Interviewer: An arginine sits in a loop of the target, a bacterial dihydrofolate reductase, where two helices of a minibinder meet it.

The target sequence is: MISLIAAYAHGRVIGKQGTIPWHLPDDMQYFKRTTSGHTIVMGYTTFASLGRPLPKRRNVVLTRRHTLEQPGIEVAHSIEDVLSLGDVFIIGGEEVYRQFLPLADRLYITEIELDVEGDRFFPAWDQQSFTLRASQEGLVDEKNPFPHTFFVYERKRPS

The starting binder is: NNNESNLTEEQKKLRAEMRQTLLDLFDIGVYLMKLRDKTGGDPEVVKTYREIKKIYLSLFEEYMKKFPQSSRNMEYLYYDIFTDN

Here is the predicted structure of the unmutated complex.
């Protein structure tokens, strides 16, 4: 099963200058609880920004590099390598989302009600190709100032 | 733009040093978490883990204050290992 997990603002903004252009701890906790115990796949730029593998997960970096000097990660060199891993969560960035979106069985999307400039985007996708399976409003408070909703979509199967 | 568009060379050096210190503390935290589990919650290991968590949190809050753009992706490390369940 190929799952994508992403949070995006208005216009599908996911990043600006190599970073996430908001601070939303509720989404970070959702990401942790959704991906813990699973295999996560990320691009090199996403890994470099993070700095270390996330605990309690199988960490895979999709890159053309031979190796990475970091214990606790695996390197994949192709989409085919990733597909051989079994069930995975694709966690970004933009290029990796774009490569795997056509193959995705499920989308975990946090839609954030925020207007912000960005230079990285979640790829345009046809919502009619997916069934909405779950919707949950996120926590809004002084630490989480932006309205946001956690959606789970599942790709429609031909009958 | 924001705080990090016009950093001096001294500020860039501080940013890199704080980031490396945070990563080193994270590595120690992961080691202590595994040791705690292996030893069935040895009281001295648990105490040391809590001390490392406190030091990390204090430094990370300062890092976020000084370098909010650089800190944002690193918050996943904090929320993963040092936040309770």
């Amino acid at each position: 099963m190929i799952s994508l997990i992403a949070a995006y603002a208005h216009g599908r903004v996911i990043g600006k200058q190599g970073t996430i252009p908001w601070h939303l701890p509720d989404d970070m906790q959702y990401f942790k609880r959704t991906t813990s115990g699973h295999t996560i796949v990320m691009g090199y730029t996403t890994f470099a920004s993070l700095g270390r593998p996330l605990p309690k997960r199988r960490n895979v970096v999709l890159t053309r590099r031979h190796t990475l000097e970091q214990p606790g990660i695996e390197v994949a060199h192709s989409i085919e390598d990733v597909l051989s891993l079994g069930d995975v969560f694709i966690i970004g960035g933009e290029e990796v989302y774009r490569q795997f979106l056509p193959l995705a069985d499920r989308l975990y999307i946090t839609e954030i009600e925020l207007d912000v400039e960005g230079d990285r985007f979640f790829p345009a996708w046809d919502q009619q190709s997916f069934t909405l399976r779950a919707s949950q409003e996120g926590l809004v408070d002084e630490k989480n100032p932006f309205p946001h909703t956690f959606f789970v979509y599942e790709r429609k199967r031909p009958s | 733009n924001n705080n990090e568009s016009n950093l001096t060379e001294e500020q860039k050096k501080l940013r890199a040093e704080m980031r490396q210190t945070l990563l080193d503390l994270f590595d120690i935290g992961v080691y202590l978490m595994k040791l705690r589990d292996k030893t069935g919650g040895d009281p001295e290991v648990v105490k040391t883990y809590r001390e490392i968590k406190k030091i990390y949190l204090s430094l990370f809050e300062e890092y976020m204050k000084k370098f909010p753009q650089s800190s944002r992706n690193m918050e996943y490390l904090y929320y993963d290992i040092f936040t309770d369940n």

How do they fit together?

Designer: All structures and binding effects here are computational predictions, not measurements. That arginine, the target's R52, lies against the binder's L23, F26, D27 and L77, forming a salt bridge with D27. Binder helix 1 runs past this loop, while helix 3 reaches the target's I20, M28, F31 and K32. Each trial mutates the binder and is compared with the template, the best design so far.

Interviewer: What does L77F+D80N do in helix 3?

Designer: Predicted binding is greatly reduced. Position 77 shifts from the target's R52 to its L50. Neutral N80 only grazes target K32, losing the salt bridge to target R57. The missing charge is a plausible cause, though the mutations are not separated.

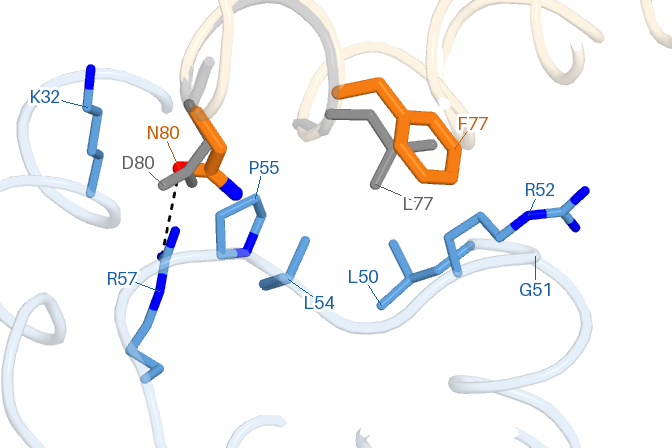
L77F+D80N near target K32, L50, R52 and R57, with old side chains gray, new ones orange and target residues blue. In every panel, a dashed line is a polar contact in that particular model; the description keeps to bonds found in a majority of the models.

Interviewer: And R19L+E75Q, in helices 1 and 3?

Designer: That is expected to be a weaker binder. Leucine cannot replace R19's hydrogen bond to the backbone of target A48. Q75 still hydrogen-bonds to target H23 and rests on M28, but lacks the charge. Either loss could matter.

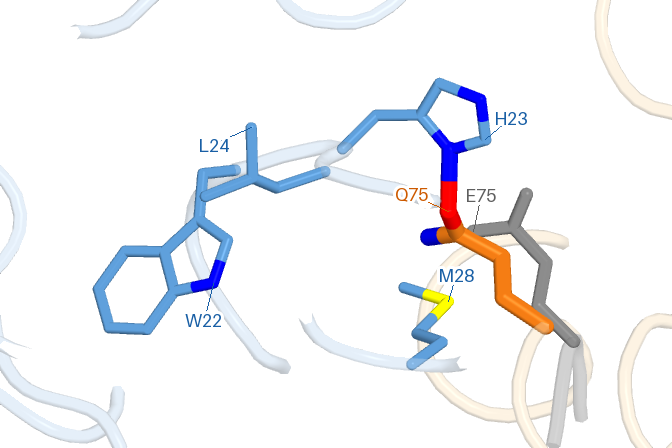
E75Q beside target H23 and M28.

Interviewer: How about F26M in helix 1, as F26M+L77F?

Designer: The pair is predicted to weaken binding. F26 covers the target's R52 and P55, whereas flexible methionine just brushes R52. F77 adds contact with target P53 and L54, apparently without compensating.

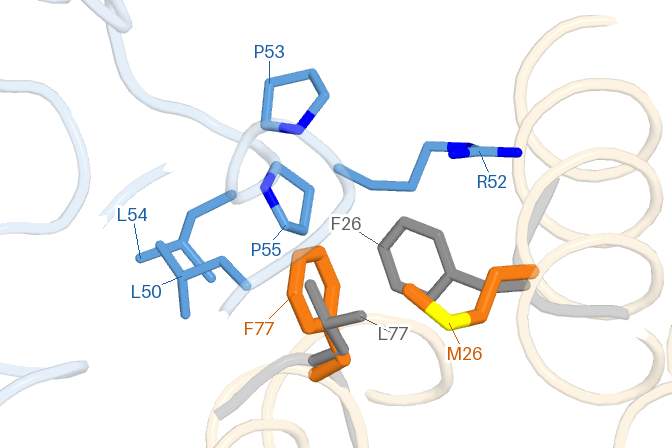
F26M+L77F around target R52, P53, L54 and P55.

Interviewer: What happens with D27L+M74Q?

Designer: Predicted binding falls sharply, and the binder cannot be placed reliably. Leucine in helix 1 cannot reproduce D27's salt bridge to target R52. M74, in helix 3, only skims target S49 and L50, so I suspect the lost acid more.

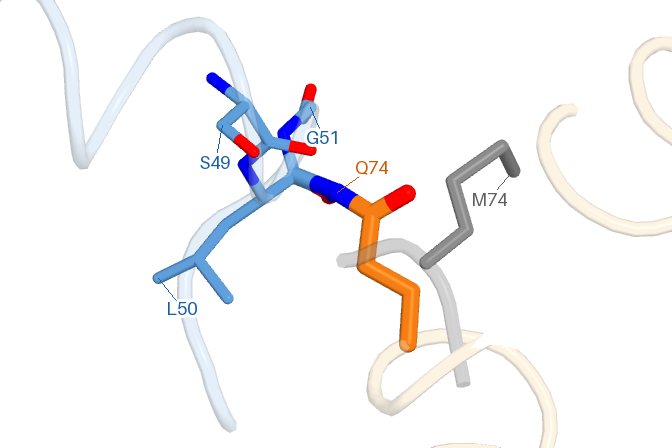
M74Q near target S49, L50 and G51.

Interviewer: And two tyrosines, D24Y+L77Y?

Designer: Predicted binding is reduced. Position 24, in helix 1, loses its faint touch on target R52. Y77 gains hydrogen bonds to the target backbone at L50, G51 and R52, but binder L23 leaves G51. A bigger side chain may disturb its neighbours even while adding contacts.

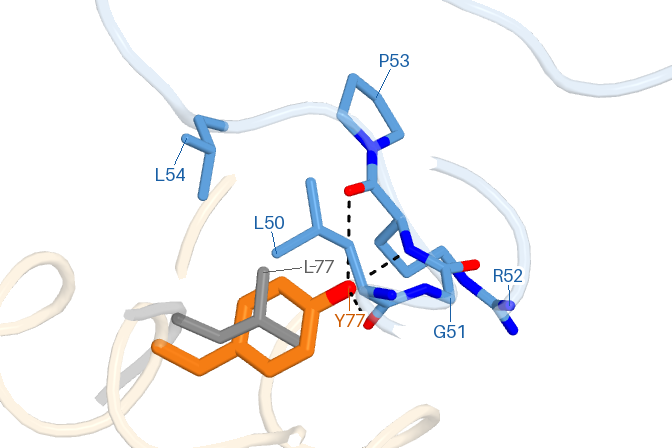
L77Y beside target L50, G51, R52 and L54.

Interviewer: What about D27W+N73S?

Designer: It is expected to be a far weaker binder, with no dependable pose. Tryptophan removes the charge facing target R52. Serine in helix 3 shortens N73, which hydrogen-bonds to target S49 and the G18 backbone. Both polar anchors change together, so I cannot divide the blame.

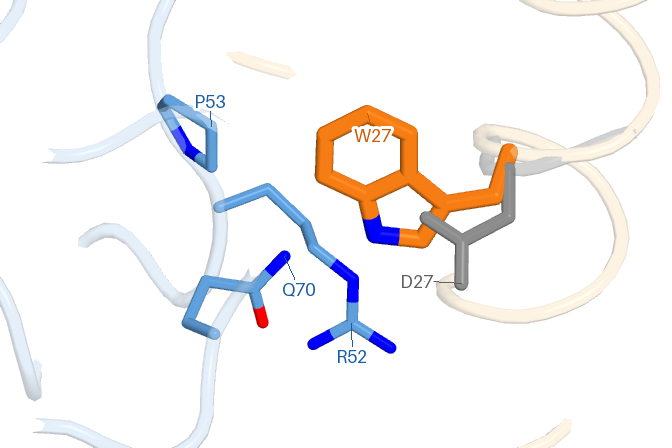
D27W, laid onto the earlier design's pose, near target R52 and P53.

Interviewer: Where does N73E+E75F lead?

Designer: To reduced predicted binding. E73 lies against target S49 and L50 without asparagine's hydrogen bonds; unlike an amide, its carboxylate cannot donate one. F75 spreads over target H23, P25 and M28 but gives up the bond to H23. Packing seems a poor substitute here.

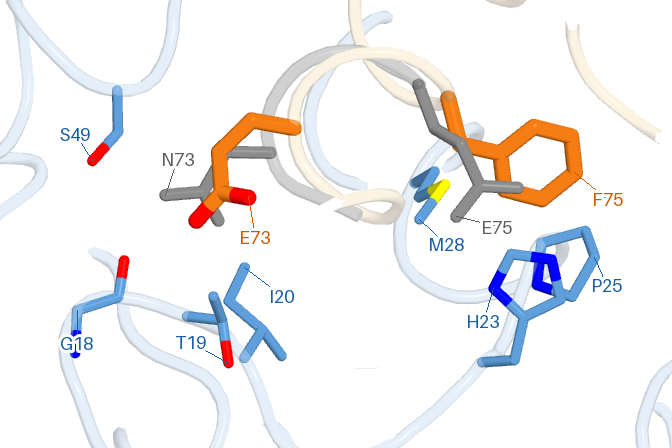
N73E+E75F among target G18, H23, P25, M28 and S49.

Interviewer: And F26W+Q69L?

Designer: Predicted binding is essentially unchanged, so the template stays. Tryptophan covers target R52 and P55 as phenylalanine does, suggesting either ring serves. L69, in helix 3, drops the hydrogen bonds to target Q17 and T19, which may therefore be dispensable.

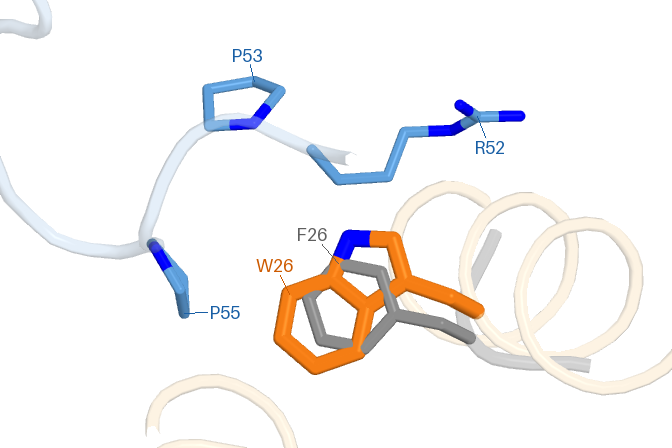
F26W beside target R52, P53 and P55.

Interviewer: What comes of E4D+D80E?

Designer: Predicted binding is improved, and this becomes the template. Position 4, in a loop, has no lasting target contact either way. E80 keeps the salt bridge to target R57 and the packing against K32 and P55. Binder T83 switches its hydrogen bond from target Q29 to K32, and binder D84 gains a salt bridge with target K56. The longer acid may seat this end better, although it is not tested alone.

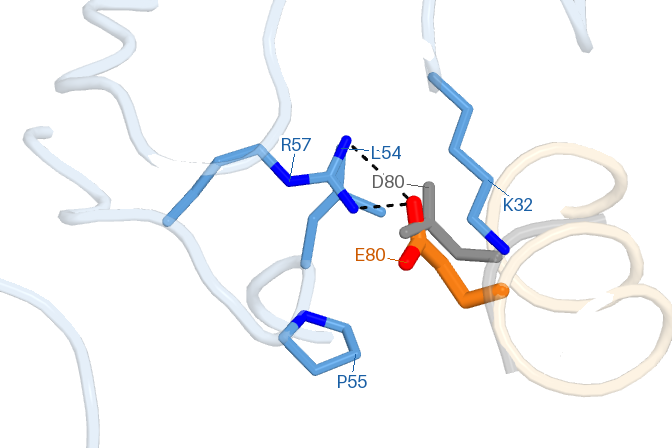
D80E among target K32, P55 and R57.

Interviewer: From there, what does N73Q+E80D do?

Designer: It is predicted to weaken binding greatly. Q73 touches target S49 and L50 but loses the hydrogen bond to the G18 backbone, perhaps because it is too long. D80 still pairs with target R57, yet the bonds from binder T83 to target K32 and binder D84 to target K56 disappear.

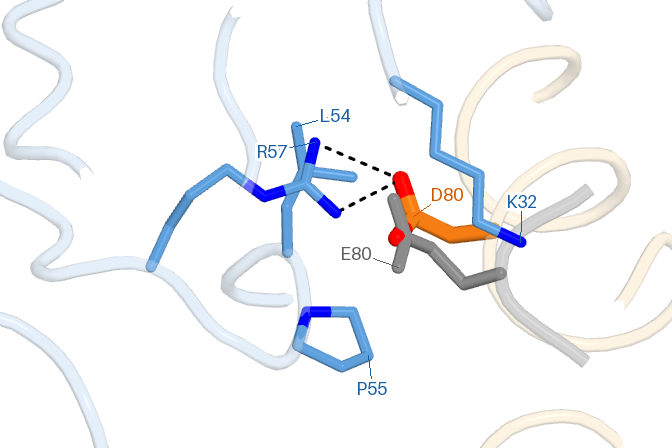
E80D among target K32, P55 and R57.

Interviewer: How does F26G+N73M fare?

Designer: Predicted binding is severely reduced, and no trustworthy pose emerges. Glycine removes the ring over target R52 and P55 and can loosen a helix. Methionine lacks the amide that bonds to target G18. Either could be responsible.

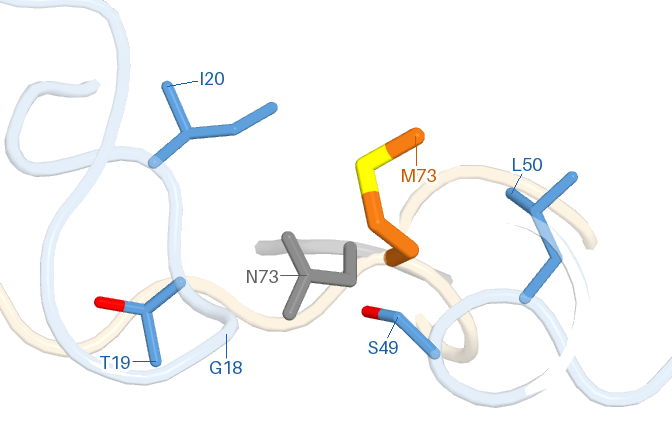
N73M near target G18, S49 and L50.

Interviewer: And Q69K+E75T?

Designer: That is expected to be a much weaker binder. Position 69 exchanges packing on target T19 for a hydrogen bond to Q17. The short T75 touches target H23 and M28 but no longer hydrogen-bonds to H23. Lost reach and added positive charge may both hurt at this site, which is rich in basic residues.

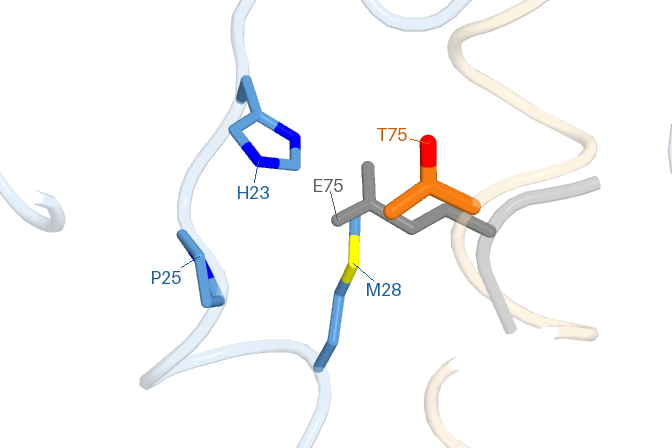
E75T beside target H23, P25 and M28.

Interviewer: What about R72Y+E75H, both in helix 3?

Designer: Predicted binding drops steeply. R72 lightly touches target I20, W22, H23 and M28, while tyrosine settles on I20. H75 retains the hydrogen bond to target H23. The contacts do not explain so large a drop, though position 75 again loses its acid.

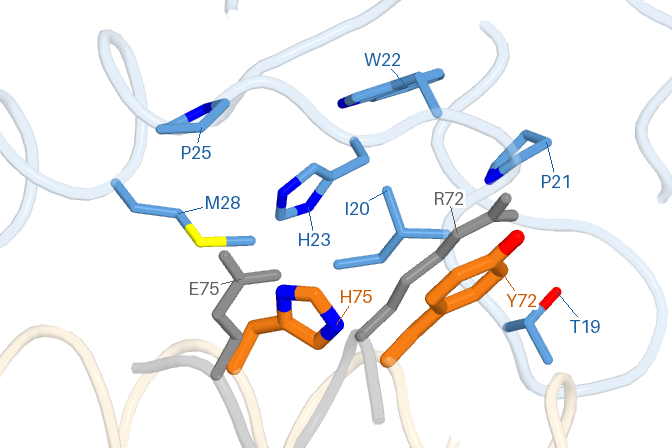
R72Y+E75H near target I20, W22, H23 and M28.

Interviewer: And R72E+Y76S, in the same helix?

Designer: These mutations are predicted to weaken binding substantially. E72 reverses the charge and rests on target I20. Y76 fills a hydrophobic patch formed by target I20, M28, F31 and L50, where serine scarcely reaches M28. Emptying that patch is probably costly, but the loss of binder R72 may contribute.

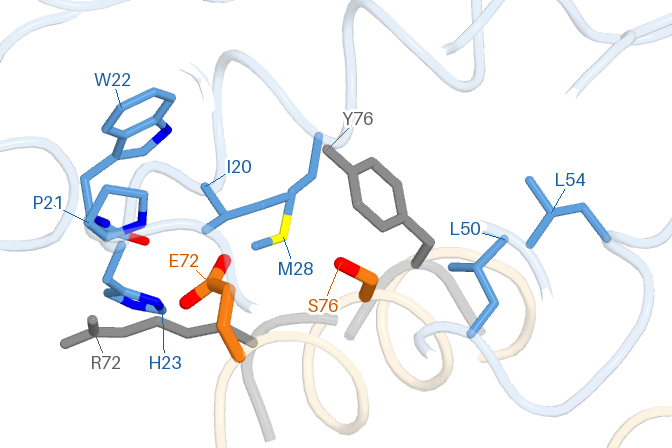
R72E+Y76S among target I20, M28 and L50.

Interviewer: What does F26L+V30I do in helix 1?

Designer: Predicted binding is reduced. L26 loses the ring's contact with target R52 and P55, and I30 loses valine's slight touch on P55. This fits a preference for an aromatic face at 26, which can lie flat against arginine and proline.

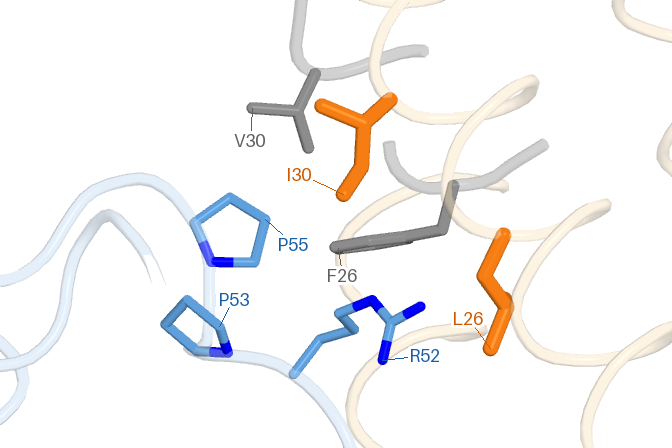
F26L+V30I near target R52, P53 and P55.

Interviewer: How about D27Y+N73L?

Designer: A far weaker binder is expected, and its placement is uncertain. Tyrosine has no charge to offer target R52, and leucine no hydrogen-bonding side chain for the target's G18 backbone.

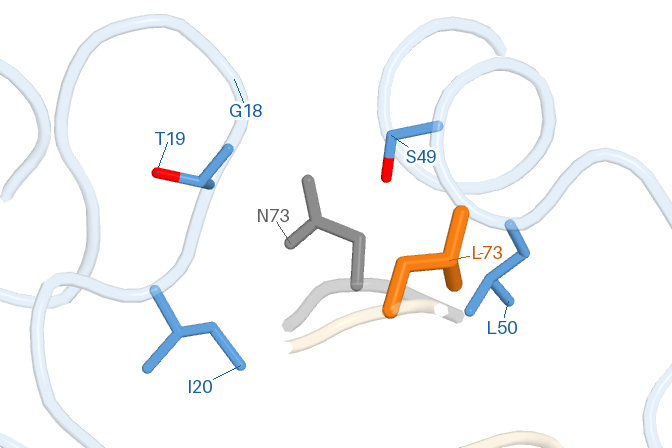
N73L near target G18, S49 and L50.

Interviewer: And Q20I+Y79S?

Designer: The combination is predicted to weaken binding. Position 20, in helix 1, loses only a glancing contact with target R52. In helix 3, S79 keeps the backbone hydrogen bond to target K32 but loses tyrosine's packing against P25, M28 and Q29, the likelier cost.

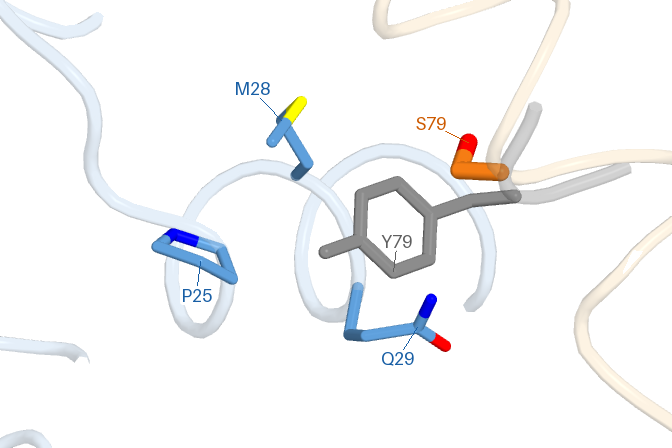
Y79S beside target P25, M28 and Q29.

Interviewer: What happens with G29L+T83S?

Designer: Predicted binding is improved, making this the template. Position 29 has no persistent target contact before or after. S83, at the end of helix 3, hydrogen-bonds to target K32 as threonine does, and binder N73 gains a bond to the target's I20 backbone. Replacing glycine might steady helix 1, but the contacts leave the cause open.

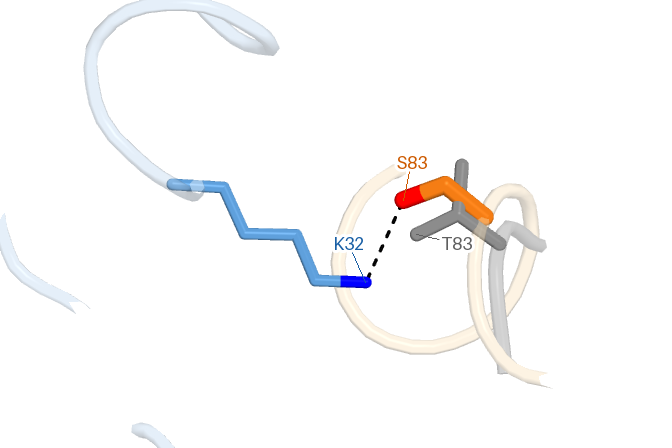
T83S beside target K32.

Interviewer: Which design is best overall?

Designer: The one carrying E4D+G29L+D80E+T83S. It is expected to be a much stronger binder than the start, and its interface is predicted with confidence.

Its sequence is: NNNDSNLTEEQKKLRAEMRQTLLDLFDILVYLMKLRDKTGGDPEVVKTYREIKKIYLSLFEEYMKKFPQSSRNMEYLYYEIFSDN

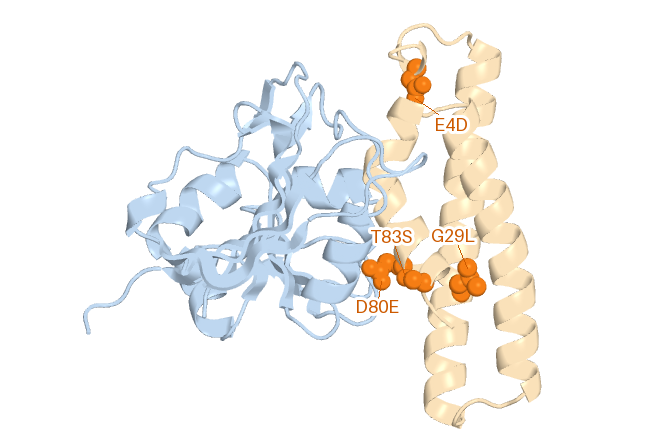
The whole final complex, with the target pale blue, the binder pale orange and side chains that differ from the start as orange spheres.

Interviewer: So what does this target want from a binder?

Designer: The predictions favor acids facing its basic residues: binder D27 at target R52, E80 at target R57, and D84 at target K56. They favor phenylalanine or tryptophan at binder position 26, over the target's R52 and P55, with L23 and L77 alongside. Binder Y76 and Y79 supply broad rings for the surface around target M28.

The polar positions seem to need a close fit: binder N73 for target G18, I20 and S49, binder E75 for target H23, and a small hydroxyl residue at binder position 83 for target K32. Binder R72, against target I20, W22 and H23, also looks worth keeping.

Mutations come in pairs, so these preferences are inferences. On that footing, the predictions argue against removing the acids at 27, 75 and 80, replacing N73, putting an aromatic at 77, or trading the rings at 26, 76 and 79 for smaller side chains.